Client: The target is 3-hydroxyacyl-ACP dehydratase from Vibrio taketomensis: MIRQLPLVTQVTRDEQICTLSMLIQPTLKYFRGHFDEFPILPGVVQLDWALHYAQDVFEQSFELCGMEVVKYQCPISPNTELLLELVWYRELNKLSFRYFDSQVSYSQGKVKLK

The starting design is an 89-residue minibinder: MSLLYFLELSKEEKEEIKKKFIELMDSSGDTPEEIRKKERDIIELLEKYMPKEDAKGIIALLSSAVDQFIENGKKKESLESFYDIFFYF

The predicted pose of the binder on its target:
Amino acid sequence: MIRQLPLVTQVTRDEQICTLSMLIQPTLKYFRGHFDEFPILPGVVQLDWALHYAQDVFEQSFELCGMEVVKYQCPISPNTELLLELVWYRELNKLSFRYFDSQVSYSQGKVKLK
Amino acid sequence: MSLLYFLELSKEEKEEIKKKFIELMDSSGDTPEEIRKKERDIIELLEKYMPKEDAKGIIALLSSAVDQFIENGKKKESLESFYDIFFYF
Repeated sequence: MIRQLPLVTQVTRDEQICTLSMLIQPTLKYFRGHFDEFPILPGVVQLDWALHYAQDVFEQSFELCGMEVVKYQCPISPNTELLLELVWYRELNKLSFRYFDSQVSYSQGKVKLK
Repeated sequence: MSLLYFLELSKEEKEEIKKKFIELMDSSGDTPEEIRKKERDIIELLEKYMPKEDAKGIIALLSSAVDQFIENGKKKESLESFYDIFFYF
């Protein structure tokens, strides 16, 4: 199973916070399907990318064991430019993620880690 | 655990999983044993599509979404919308 990734154009990171600037290119396989007129990025992909980048940035192997307050507020379409913000709550074993731009909050959530 | 197993499922398989989680959410009046049976049925369903260890992780993940919905008093439509976007074909 091969993951496809967005085009990351900038990474700004601190000890427990990381922000990635992304272009959601229309060529991603996740836009292929029965709803070609209304392609959106699946919520499971948004979560998968958040985990992938968190593991890379925080140099940790994370394993999910739960979801808290996960909301998909606005569809992410092809050619969207947005930010992914990741916050690692090390002492709580939690990771928060947020997809947003200057005008729109697309999705956000907090997940429990083992 | 890989969340990408869901992207390899057919539309029909995704709908079956969604229905099972919605049925768990609609447990008003169920005994604790009936709820546990619904949970076991979901576990058995997921193990058809993914390795056991991955299924256990995904079960915990998706069950916590149901628990979150119940805890926050959100409407059934909100949970259905969440799963529609999460599984999106």

How does it sit?

Consultant: Every structure and outcome here is computed, and none is measured. In binder helix 1, Leu3, Leu4 and Leu7 cover a patch including target Val44, Leu47 and Asp48. Helix 4 lays Leu61 and Ser64 against the target strand around Met67. In helix 5, Ile85 and Phe86 form backbone hydrogen bonds with target Gly43 and Val44. This is our first template, the running best on which each candidate is built.

Client: The first candidate has p.Leu3Lys and p.Glu8Trp. Leu3 touches target Val44, Leu47 and Asp48; Glu8 touches target Met1. Stronger binder, weaker binder or no change?

Consultant: Much weaker, by prediction, with no reliable pose. Lysine probably suits the nonpolar Val44 and Leu47 poorly, though tryptophan may contribute.

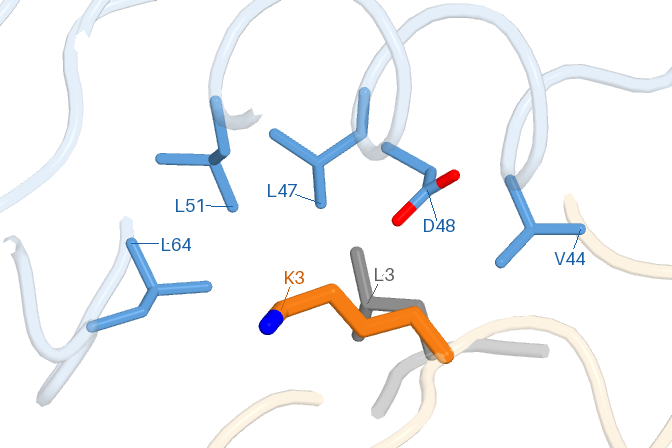
The p.Leu3Lys edit, old side chain gray and new orange, with target Val44, Leu47 and Asp48 in blue. Only one of the repeated predictions is pictured each time, with dashes for its possible hydrogen bonds; the description keeps to bonds found in a majority of the models.

Client: Take p.Glu8Asp, beside target Met1, with p.Ala60Gln, where alanine grazes target Cys65 and Gly66. The predicted effect?

Consultant: None, essentially. Asp8 still meets Met1 and Gln60 skims Cys65, so both seem tolerated. Neither is kept.

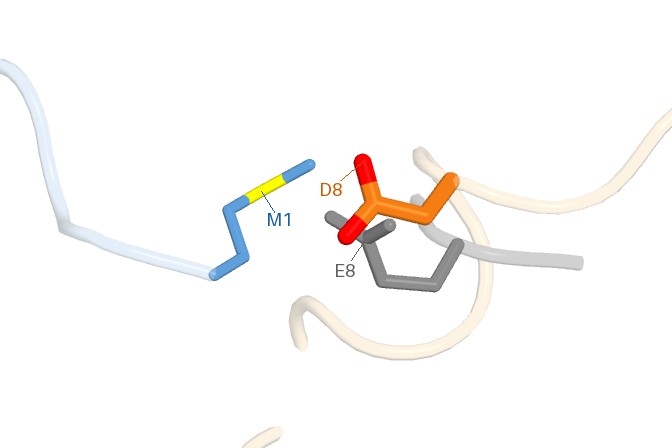
The p.Glu8Asp edit beside target Met1.

Client: Is binding lower or higher with p.Leu3Met and p.Glu8Asp, at the target's Val44 patch and Met1 respectively?

Consultant: Far lower in the prediction, and the binder's placement is uncertain. Since Asp8 is tolerated in the previous candidate, suspicion falls on methionine, which lacks leucine's branched shape.

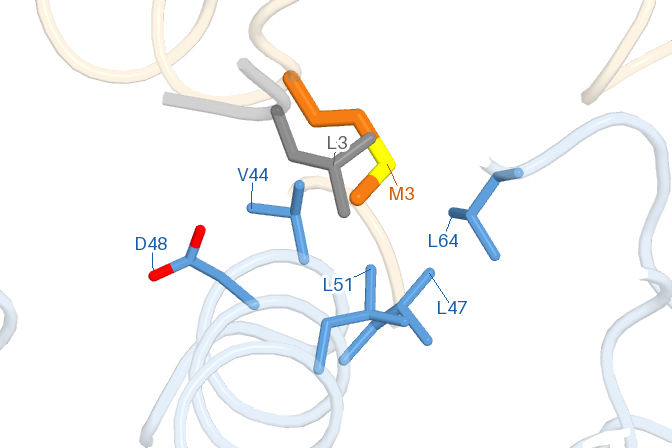
The p.Leu3Met edit among target Val44, Leu47 and Asp48.

Client: Tyr5 has no steady target contact, and Ala60 only brushes the strand. Would p.Tyr5Leu with p.Ala60Tyr be a step backward?

Consultant: Yes, predicted binding worsens, and no convincing pose emerges. A ring at 60 may crowd the strand, or Tyr5 may support the binder's fold.

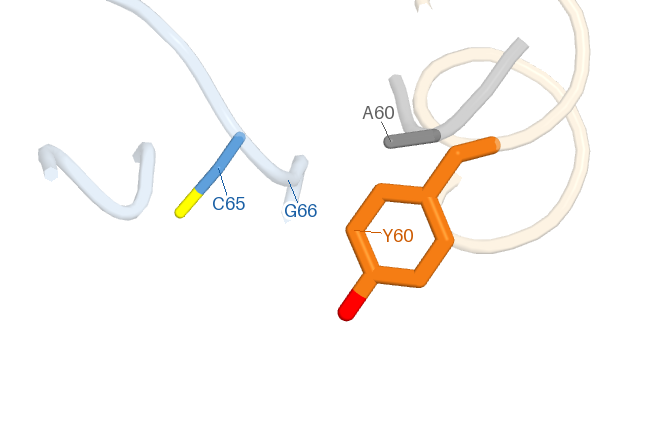
The p.Ala60Tyr edit near target Cys65 and Gly66.

Client: Next, p.Leu3Glu alters the contact with target Leu47 and Asp48, and p.Leu62Gln a faint one with target Met67. Stronger, weaker or unchanged?

Consultant: Much weaker, as modelled, without a dependable pose. Glutamate would bring negative charge near Asp48, while losing Leu62 might loosen the binder's core.

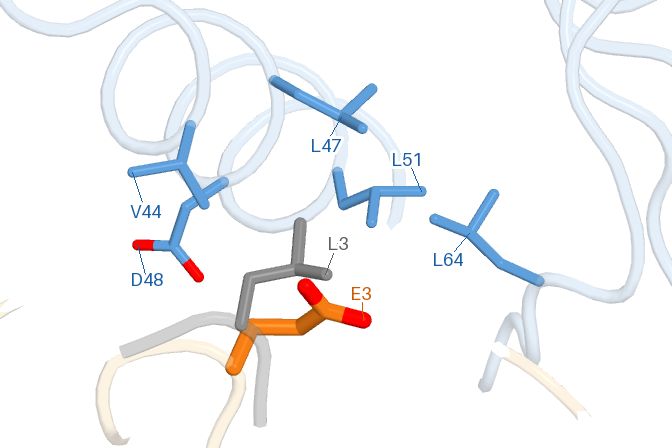
The p.Leu3Glu edit laid onto the template's pose, near target Val44, Leu47 and Asp48.

Client: Ser2 grazes target Met1, and Glu8 rests against it. A verdict on p.Ser2Ala with p.Glu8Ala?

Consultant: Decline, predicted to be steep, with the pose unresolved. These modest contacts hardly explain it. Serine often caps a helix's start, so helix 1 may suffer.

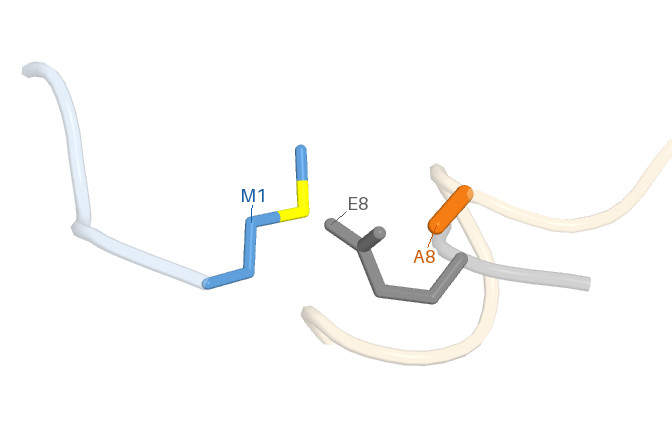
The p.Glu8Ala edit beside target Met1.

Client: Ile85 and Phe86 both touch target Tyr72, besides making their backbone bonds. Lower or higher after p.Ile85Trp and p.Phe86Tyr?

Consultant: Computed binding is far lower, and no trustworthy pose remains. The added bulk may push the binder's backbone away from target Gly43 and Val44.

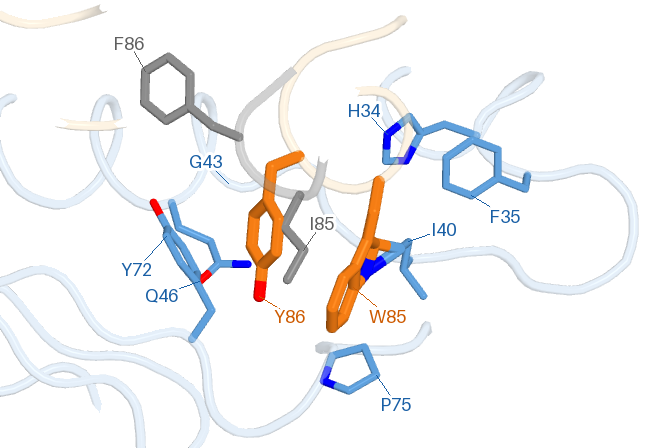
The p.Ile85Trp and p.Phe86Tyr edits near target Gly43, Tyr72 and Pro75.

Client: Is it a step backward to combine p.Leu3Phe, on the target's Val44 patch, with p.Ala60Tyr, bordering target Cys65?

Consultant: Yes, expected binding worsens, with no clear placement. Both candidates carrying Tyr60 lose ground, so the fault cannot be pinned on phenylalanine.

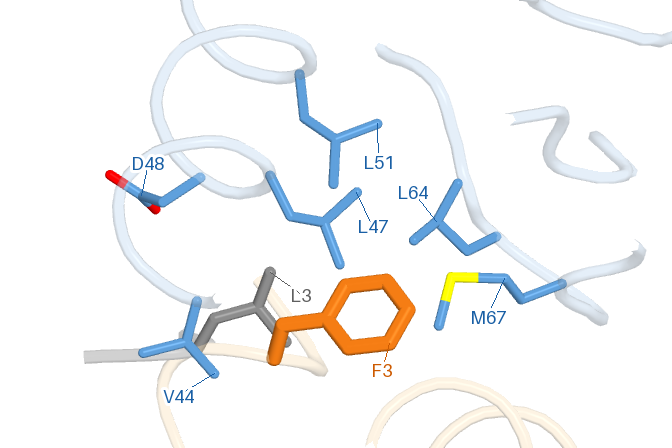
The p.Leu3Phe edit among target Val44, Leu47 and Leu64.

Client: How would you sort p.Tyr5Ile, at a position without steady contact, plus p.Ile85Leu, against target Gly43 and Tyr72?

Consultant: As a predicted weaker binder, its pose in doubt. Leucine's different branching may fit less well, but both candidates replacing Tyr5 fare worse too.

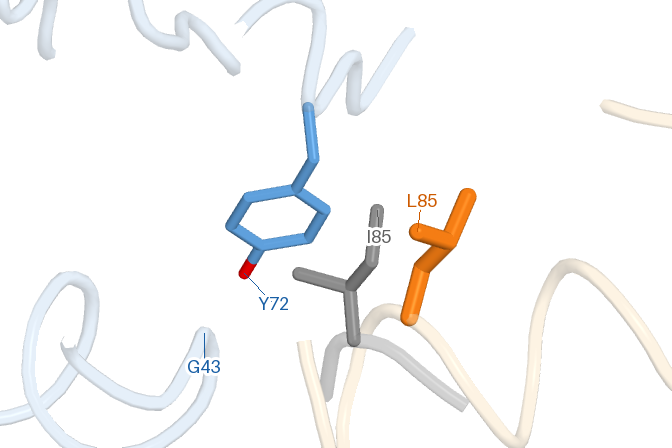
The p.Ile85Leu edit near target Gly43 and Tyr72.

Client: Binder Glu44 lacks steady target contact, while Ile85 leans on target Tyr72. A verdict on p.Glu44Asp with p.Ile85Met?

Consultant: Improvement, by prediction. Met85 keeps the Gly43 backbone bond and Tyr72 contact, and also reaches target Pro75. Asp44 stays out of the interface. Methionine's flexible reach is the likelier cause, though the edits are not separated. Both enter the template.

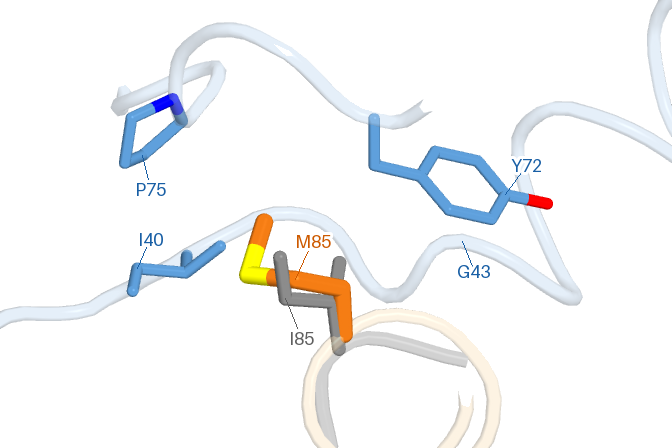
The p.Ile85Met edit near target Gly43, Tyr72 and Pro75.

Client: In this template, Leu61 lies on target Leu64, Gly66 and Met67, and Gln68 skims target Met67 through Val69. Lower or higher with p.Leu61Gln and p.Gln68Phe?

Consultant: Far lower, as computed, with no settled pose. A polar amide at 61 plausibly spoils the nonpolar packing, though Phe68 could also interfere.

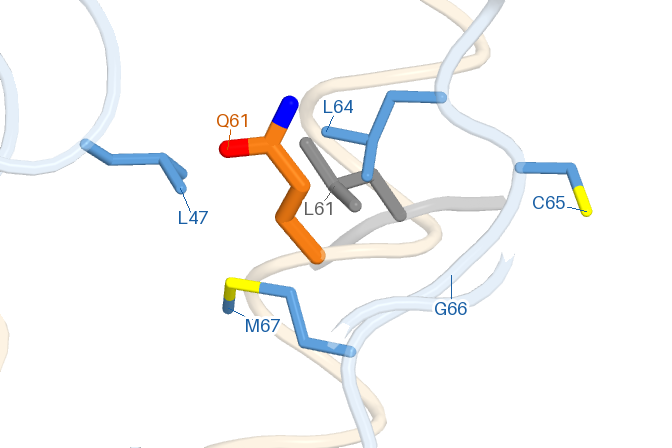
The p.Leu61Gln edit against target Leu64, Gly66 and Met67.

Client: Leu4 touches target Met1, Arg3 and Asp48, next to Leu3's patch. Would p.Leu3Met with p.Leu4Phe set us back?

Consultant: Yes, predicted binding worsens sharply, and placement is unreliable. Methionine at 3 again accompanies a large loss, and a ring at 4 may add crowding.

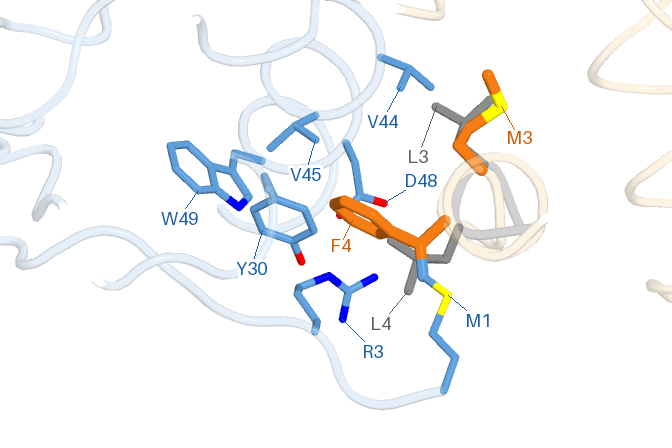
The p.Leu3Met and p.Leu4Phe edits near target Met1, Arg3, Val44 and Asp48.

Client: Binder Gln68 lightly touches target Glu68 and its neighbours, and Phe89 grazes target His34. Stronger, weaker or unchanged with p.Gln68Arg and p.Phe89Trp?

Consultant: Weaker, in the model. Arg68 lies against Glu68 but close to target Lys112, where like charges may repel. Trp89 finds no steady contact.

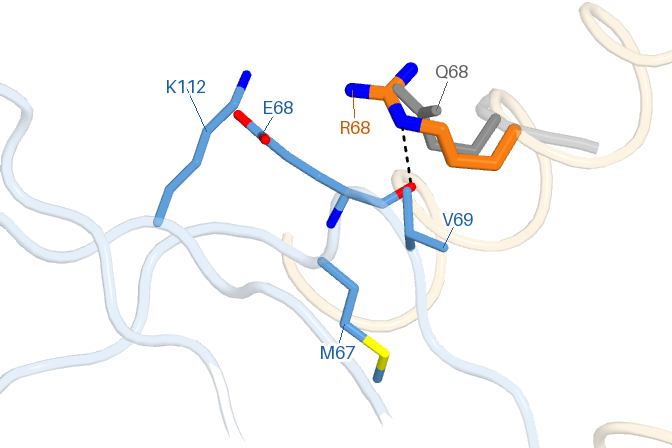
The p.Gln68Arg edit near target Glu68 and Lys112.

Client: A verdict on p.Ala60Asn with p.Gln68Val, replacing light contacts around target Cys65 and Glu68?

Consultant: Decline, a large predicted one, leaving no credible pose. Asparagine and valine both favor helices less than the residues they replace, which may unsettle helix 4.

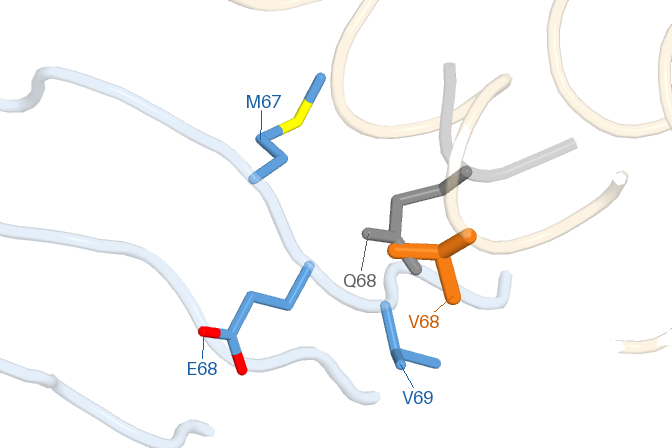
The p.Gln68Val edit near target Met67, Glu68 and Val69.

Client: Neither Glu77 nor Ser78 steadily touches the target. Lower or higher after p.Glu77Asp and p.Ser78Ala?

Consultant: Far higher, by prediction. Both new residues brush target Val69, and Ala78 also Met67. The pose shifts: Leu3 gains target Leu64 and Leu4 gains target Tyr30 and Val45, while Phe82 leaves target Val70 and Tyr72. Smaller side chains may let the binder settle better, though neither edit alone can take credit. Both join the template.

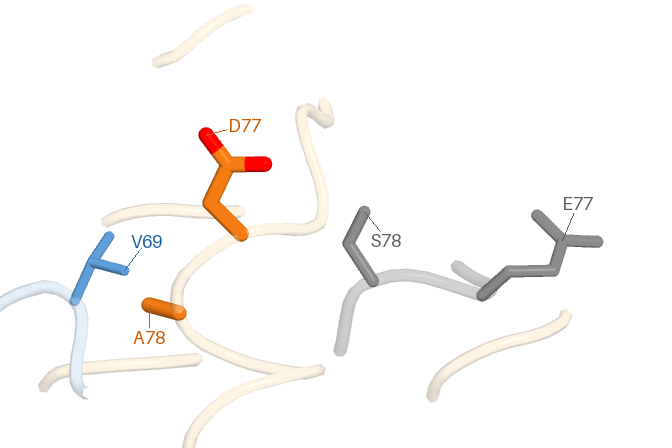
The p.Glu77Asp and p.Ser78Ala edits near target Val69, with the old binder laid onto the new pose.

Client: Ser81 now rests on target Val70 and hydrogen-bonds to its backbone; Leu61 still covers the strand. Would p.Leu61Tyr with p.Ser81Val be a step backward?

Consultant: Yes, modelled binding worsens greatly. Tyr61 keeps the strand contacts and adds target Leu47, but Val81 only grazes Val70. Valine has no hydroxyl for the hydrogen bond, a likely cost, and tyrosine may be too bulky.

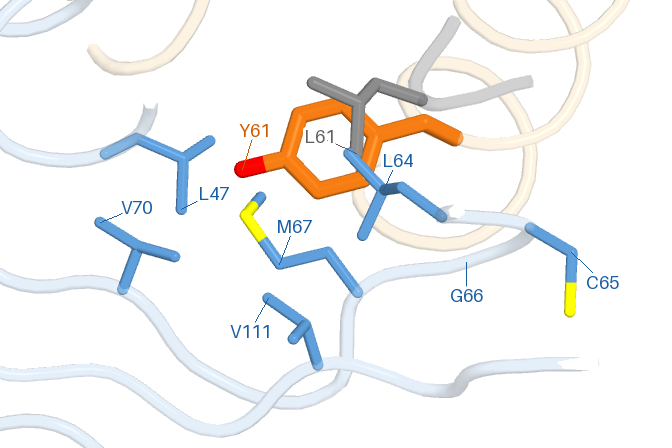
The p.Leu61Tyr edit among target Leu47, Leu64 and Met67.

Client: Met85 now bonds to the backbone of target Val44 and touches Val44, Leu47, Val70 and Tyr72. How would you sort p.Met85Leu with p.Ser81Glu, at the Val70 hydrogen bond?

Consultant: As a much weaker binder, by prediction. Glu81 still bonds to Val70, and Leu85 keeps its backbone bond but trades Val70 for target Gly43. Binder Asp84 loses target Tyr72. The contacts explain the size poorly; placing a charge against target Val69 and Val70 may be costly.

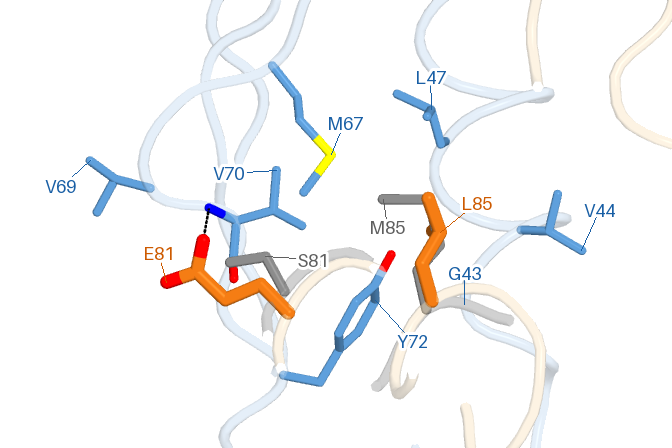
The p.Ser81Glu and p.Met85Leu edits near target Val44, Val70 and Tyr72.

Client: Which design is best overall?

Consultant: The one carrying p.Glu44Asp, p.Glu77Asp, p.Ser78Ala and p.Ile85Met, predicted to bind far better than the start: MSLLYFLELSKEEKEEIKKKFIELMDSSGDTPEEIRKKERDIIDLLEKYMPKEDAKGIIALLSSAVDQFIENGKKKDALESFYDMFFYF

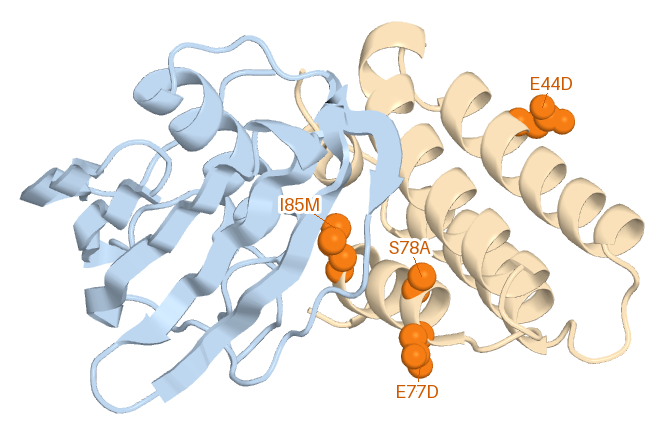
The final complex, target pale blue and binder pale orange, with side chains that differ from the start as orange spheres.

Client: What does this target want from a binder?

Consultant: The predictions favor moderately sized nonpolar side chains, backed by hydrogen bonds to the target's backbone. Keep leucines at binder positions 3, 4 and 7 around the target's Val44 helix, and at 61 on its strand. Keep serines at 64 and 81 for the backbones of target Met67 and Val70. Flexible methionine is favored at 85, with Phe86 beside it on target Val44, as is the compact pair Asp77 and Ala78.

They disfavor replacing Leu3, whether by a charged or another nonpolar residue, along with aromatic bulk at 60, 61 or 85, leucine at 85, valine or glutamate at 81, and positive charge near target Lys112. Because the edits come in pairs, each single-position preference remains an inference.